Side-chain changes in a nanobody against a ribosomal L7/L12-like protein

The target was a ribosomal L7/L12-like protein from Streptomycetaceae: MISQGVKITTRCEACGGVLILDTGQSIERGRLWWGTEGACQSCPVAWCEQDFGDATPEAIRQALLAEHGPARLRLTAPEASAVPVLRALREVHGLSLAQARALADELKTTSLVGTFVEMELVAARLRHHSVGVTVETSSG

The starting nanobody, numbered sequentially along its chain, was: QLQLVESGGGLVQAGGSMRLSCAASRNISKDGVGWHRQAPGKQRELVAKINNEVPTYADSVKGRFTISRDNTKNTVYLQMNSLKVEDTAVYYCAAFSFSELKFYWGQGTQVTVSS

A model of the two together, with the target as the first chain:
Amino acid sequence: MISQGVKITTRCEACGGVLILDTGQSIERGRLWWGTEGACQSCPVAWCEQDFGDATPEAIRQALLAEHGPARLRLTAPEASAVPVLRALREVHGLSLAQARALADELKTTSLVGTFVEMELVAARLRHHSVGVTVETSSG
Amino acid sequence: QLQLVESGGGLVQAGGSMRLSCAASRNISKDGVGWHRQAPGKQRELVAKINNEVPTYADSVKGRFTISRDNTKNTVYLQMNSLKVEDTAVYYCAAFSFSELKFYWGQGTQVTVSS
């Protein structure tokens, strides 16, 4: 399973104690998911919630980036044809044609950057179209 | 910040009905919102929640309780039918904001079901 998480310490609004949030991203059934599980260390407050969509809420993204650093998606063969790259990117949910074209141009010129899970989602589409890619992390 | 204020609790006979309301201080249409309850000596437990108009219920209340929300009034409702003595608890409105990574809780409203 492709996933990445981070634990965040914050204040429990119910009792003022220490609340631990375990938040993260995953790929499930080809879609980008995110979730948060929280539990207070002082009172019985606990919560679990998850959702999916085109873009993960920025607070979760920034927490993951702060903890793990960004991931970089690069073509293994810089001379790769732009057509299969564009076709793969058009399969990414929530991208317009213009957005897919801009990402294709960026990937062919330099790299794409995001969270590990975001880059693995894009990499899966590229590999499905026989486009060779690597996903590089700083934790590695 | 988000403030949640519950109302509608009280005393009701078993088999009766009651509607709880939770007024939010801002739009909550993008938040996960719901109701928890805590009986004396027990841990707080989920009763019902609603996210993207999809409700989820605890097994003990399925078919008897209905959660709904009115986004024009920033209000969440819990309709409780066929009430049982074991439904006696303090009921808390709760919301989770993914954008803030924060849980918000109301102060609770007492529901007492007499036999």

All structures and binding outcomes described here were computed, and none came from an assay.

The first variant combined Gly34Ile in CDR1 with Lys49Arg in CDR2. Gly34 had grazed target Trp47, while Lys49 had formed a salt bridge with target Glu49 and a hydrogen bond to the Cys48 backbone. Scored against the target, the pair showed a predicted loss in affinity, leaving the starting design as the reference. No reliable pose emerged, perhaps because the larger side chains crowded this target strand.

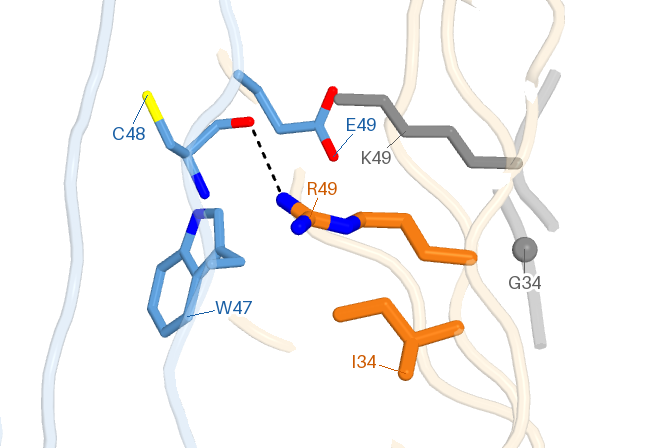
Gly34Ile and Lys49Arg, with old side chains gray, new ones orange, and target Trp47, Cys48 and Glu49 blue. Throughout, dashed lines are the polar contacts of just the one model drawn; the text goes by what most predictions agree on, which may be fewer bonds.

Phe98Leu changed a CDR3 ring that lay against target Trp34, Gly35, Glu49, Gln50, Asp51, Pro57 and Ile60. If tested, it was expected to come out ahead of the reference, and it was carried forward. Leucine gave up Asp51 and Pro57 but reached Thr36. Binder Gln43 gained contacts with target Ser42 and Cys43, although binder Lys49 lost its salt bridge and hydrogen bond. The smaller hydrophobic side chain may have let the nanobody settle more comfortably.

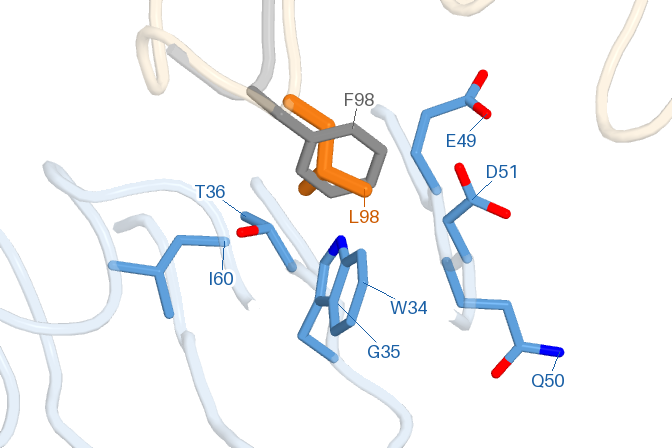
Phe98Leu among target Trp34, Thr36, Glu49 and Ile60.

Phe96Met replaced a CDR3 ring resting on target Thr36, Trp47 and Glu49. Its predicted binding paralleled the reference, and it was not kept. Methionine touched the same residues, suggesting that a flexible nonpolar chain could stand in for the ring.

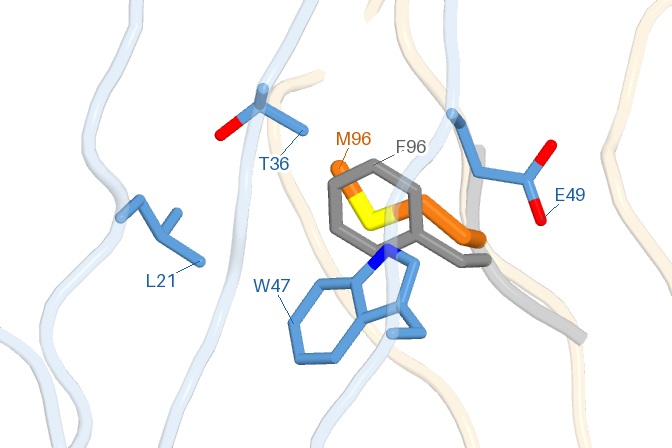
Phe96Met beside target Thr36, Trp47 and Glu49.

Ile50Leu altered a CDR2 residue that only brushed target Glu49. The calculation gave essentially no change in affinity, so isoleucine stayed. Leucine made no lasting target contact, consistent with a conservative swap at a peripheral position.

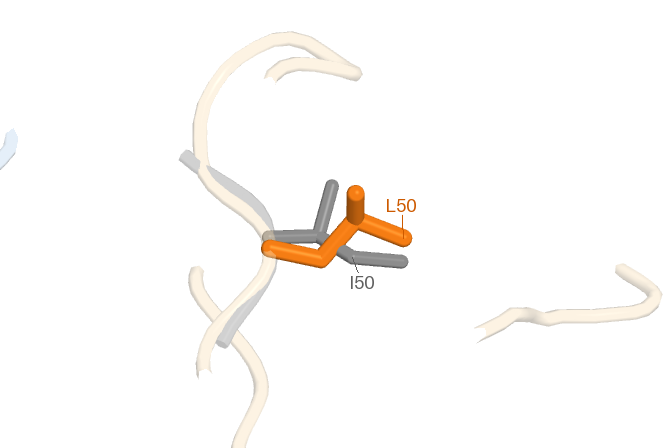
Ile50Leu, with no target residue near enough to draw.

Val33Ile in CDR1 came with Phe96Trp. Val33 had lightly touched target Trp47, and Phe96 had covered Thr36, Trp47 and Glu49. In a test, the pair would be expected to fall behind the reference. Ile33 had no steady contact, while tryptophan kept the old partners and added target Leu21. The contacts did not readily explain the loss.

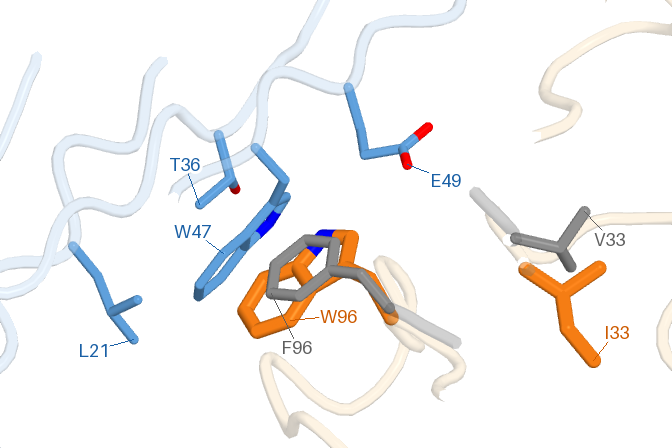
Val33Ile and Phe96Trp with target Leu21, Thr36, Trp47 and Glu49.

Gly32Leu added a side chain to a CDR1 residue whose backbone hydrogen-bonded to target Glu49. Its modelled binding greatly underperformed the reference. The nanobody could not be placed with confidence, suggesting that this spot needed glycine's small size or backbone freedom.

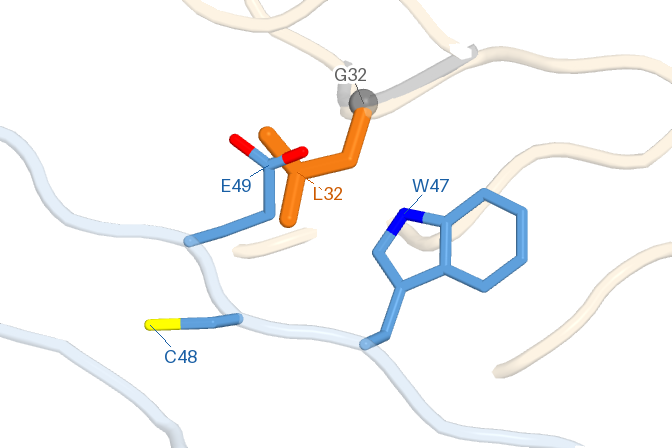
Gly32Leu laid onto the earlier pose, beside target Trp47, Cys48 and Glu49.

Leu101Ala shortened a CDR3 side chain lying against target Thr23, Thr36, Ala59 and Ile60. Predicted affinity was about unchanged, and leucine was retained. Alanine only skimmed target Leu21 and Thr36, but binder Phe103 gained contact with Leu21. Either the leucine contributed little or neighboring residues compensated.

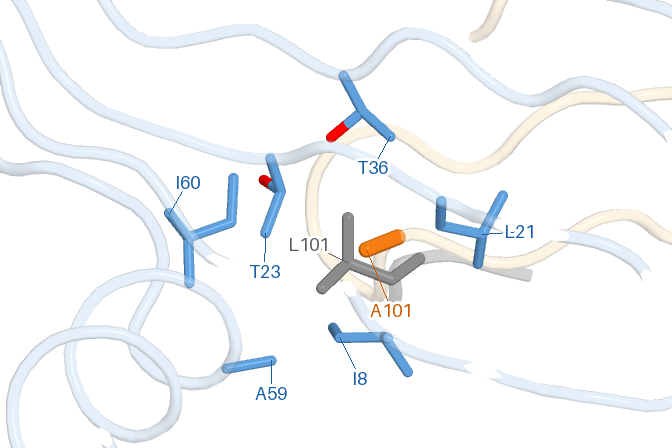
Leu101Ala near target Thr23, Thr36, Ala59 and Ile60.

Phe103Leu exchanged a CDR3 ring that contacted target Leu19 and Trp47. It was expected to finish ahead if tested, and became the new reference. Leucine touched only Trp47, so added contacts could not explain the gain. A smaller side chain may simply have fitted more easily beside that large ring.

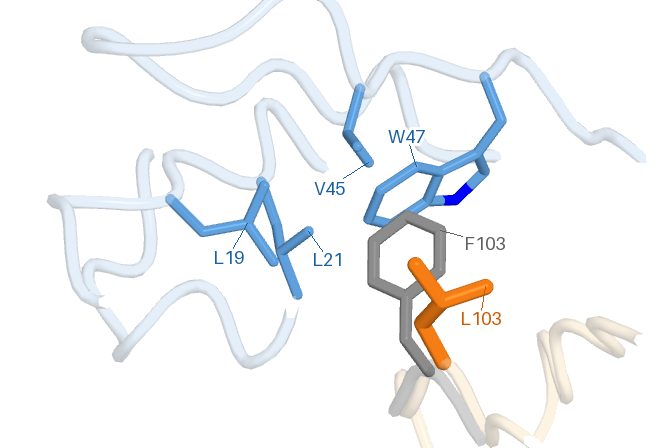
Phe103Leu beside target Leu19 and Trp47.

Asn51Ser in CDR2 was paired with the reversal Leu98Phe. Asn51 had hydrogen-bonded to target Glu49, and Leu98 had nestled against Trp34, Gly35, Thr36, Glu49, Gln50 and Ile60. The pair's predicted binding underperformed the reference. Serine kept the hydrogen bond, while phenylalanine traded Thr36 for Pro57. The earlier preference for leucine made the restored ring the likelier cause.

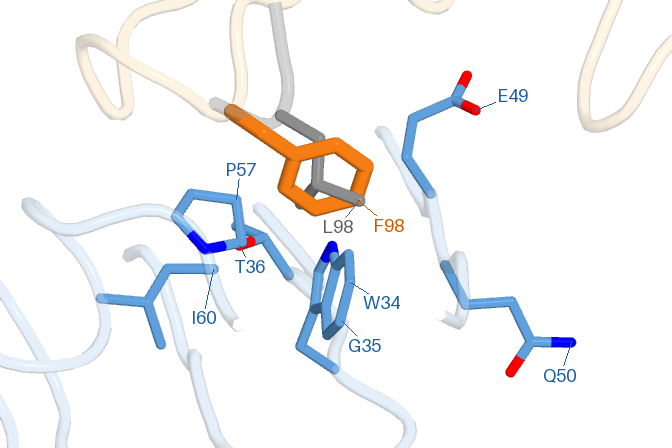
Leu98Phe among target Trp34, Thr36, Pro57 and Ile60.

Leu98Tyr and Leu101Phe replaced two leucines that shared target Thr36 and Ile60. If tested, this variant was expected to trail the reference by a wide margin. The pose shifted: Tyr98 lost target Gly35, Thr36 and Gln50, Phe101 reached Ile8 and Leu21, and the framework let go of target Ala14, Ser42 and Cys43. Together, the rings were probably too bulky for the original seating.

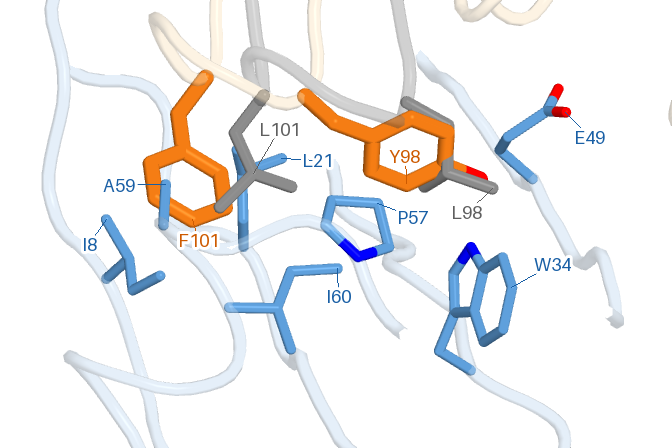
Leu98Tyr and Leu101Phe with target Ile8, Leu21, Trp34 and Ile60.

Gly32His changed the CDR1 glycine, which now only grazed target Glu49. Its computed binding fell far short of the reference, with no dependable pose. Two chemically different side chains had fared alike here, pointing to a constraint on space or backbone shape.

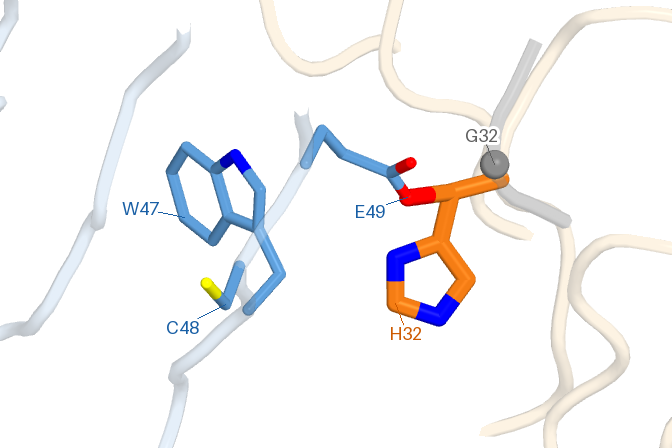
Gly32His near target Trp47, Cys48 and Glu49.

Asn51Lys and Leu101Trp altered, respectively, a hydrogen-bond partner of target Glu49 and the leucine against Thr23, Thr36, Ala59 and Ile60. Scoring predicted a large loss in affinity, and no convincing pose was found. Tryptophan may have overfilled the leucine's space, though the long lysine could also have been responsible.

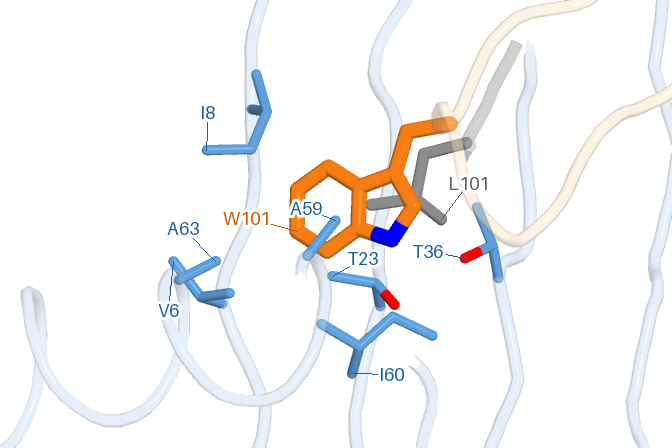
Leu101Trp among target Ile8, Thr23, Ala59 and Ile60.

Leu98Glu and Leu103Tyr replaced one leucine lying across the target strands bearing Trp34 and Glu49, and another touching Trp47. The pair was expected to test far behind the reference. In a shifted pose, Glu98 hydrogen-bonded to target Trp34 and Tyr103 to target Glu49, but Glu98 also sat near target Asp51. Charge repulsion and lost nonpolar packing plausibly outweighed the new bonds.

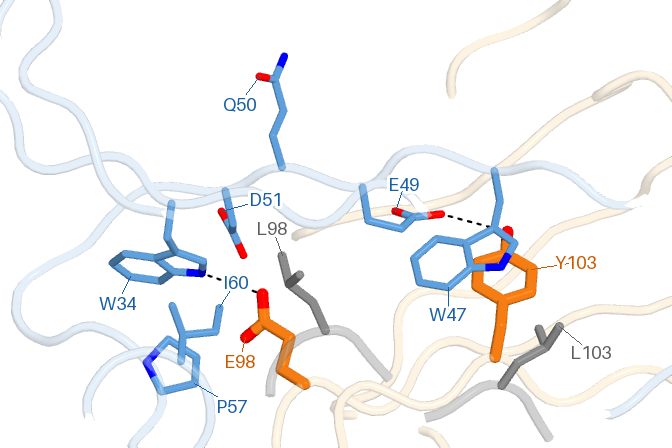
Leu98Glu and Leu103Tyr with target Trp34, Trp47, Glu49 and Asp51.

Phe96Arg and Leu103Tyr changed two residues that both leaned on target Trp47. Modelled binding was far weaker than that of the reference, and the pose was uncertain. Burying charged or polar groups costs them their contact with water, which may have been poorly repaid here.

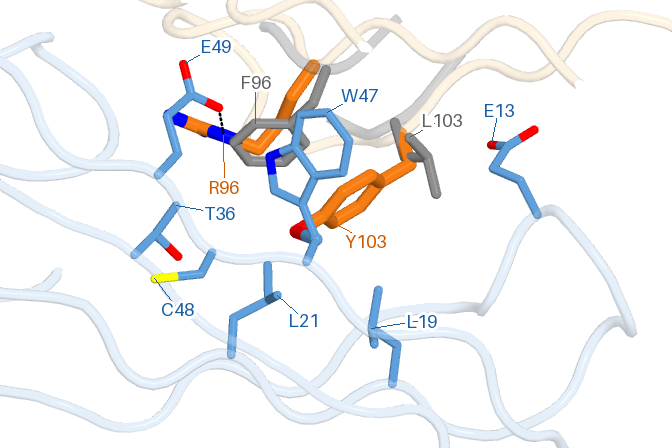
Phe96Arg and Leu103Tyr near target Leu19, Thr36, Trp47 and Glu49.

Ser99Glu and Leu101Ile came together in CDR3. Ser99 had touched target Pro57, and Leu101 had contacted Thr23, Thr36, Ala59 and Ile60. Scored against the target, they gave a predicted gain in affinity, and both were kept. Glutamate stayed on Pro57, while isoleucine exchanged the threonines for Ile8 and Leu21. Binder His36 and Ala94 also regained target Trp47. Isoleucine's more hydrophobic surroundings may have helped, but neither change was tried alone.

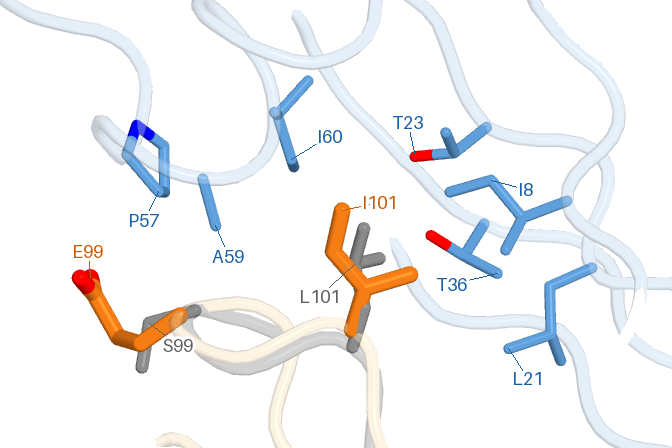
Ser99Glu and Leu101Ile with target Ile8, Leu21, Pro57 and Ile60.

Phe96Tyr was combined with Ile101Phe. Phe96 had rested on target Thr36 and Glu49, and Ile101 on Ile8, Leu21, Ala59 and Ile60. A test would be expected to place this variant far behind the reference. It had no trustworthy pose, and crowding at either position was a possible cause.

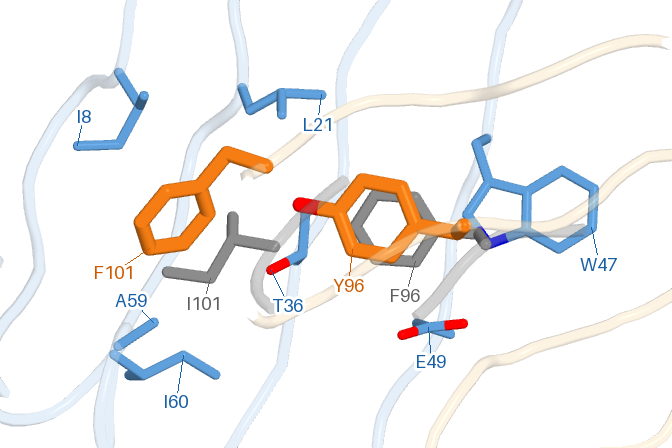
Phe96Tyr and Ile101Phe near target Ile8, Leu21, Thr36 and Glu49.

Asn51Ser and Phe96Met were then tried together. Asn51 had hydrogen-bonded to target Glu49 and the Cys48 backbone, while Phe96 had touched Thr36 and Glu49. The pair's predicted binding outperformed the reference, and both were adopted. Serine kept the Glu49 bond, Met96 and binder Lys49 reached target Trp47, and Leu103 reached target Leu19. Because methionine alone had been neutral earlier, the gain may have depended on serine or on the intervening changes.

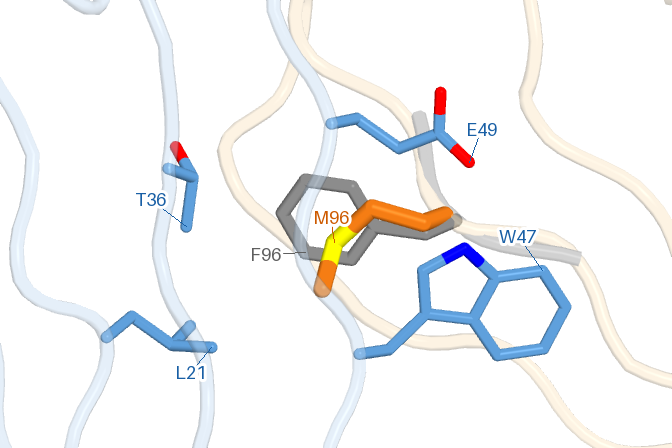
Phe96Met with target Leu21, Thr36, Trp47 and Glu49.

That variant was the best overall and was predicted to bind far better than the start. It carried Asn51Ser, Phe96Met, Phe98Leu, Ser99Glu, Leu101Ile and Phe103Leu: QLQLVESGGGLVQAGGSMRLSCAASRNISKDGVGWHRQAPGKQRELVAKISNEVPTYADSVKGRFTISRDNTKNTVYLQMNSLKVEDTAVYYCAAMSLEEIKLYWGQGTQVTVSS

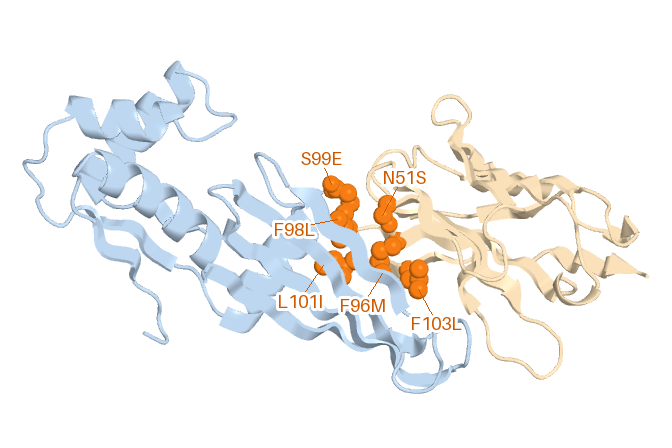
The final complex, with the target pale blue, the nanobody pale orange and its changed side chains as orange spheres.

Against this target, the predictions favored medium-sized hydrophobic side chains in CDR3. Leucine suited position 98, across target Gly35, Thr36, Glu49 and Gln50, and position 103, beside Trp47. These two preferences had the clearest support because each arose from a single change. Methionine or phenylalanine fitted position 96. Isoleucine at 101, introduced alongside Glu99, met the target patch of Ile8, Leu21, Ala59 and Ile60, although alanine had been tolerated there. Outside CDR3, the favored design had a small polar residue at 51 to hydrogen-bond with target Glu49, and binder His36 and Lys49 helped enclose target Trp47.

The predictions argued strongly against a large side chain in place of binder Gly32. With less certainty, since the changes came in pairs, they also disfavored aromatic rings at 101, tyrosine or glutamate at 98, tyrosine at 103, and tryptophan, tyrosine or arginine at 96. A comfortable nonpolar fit appeared to matter more than extra bulk or additional hydrogen bonds.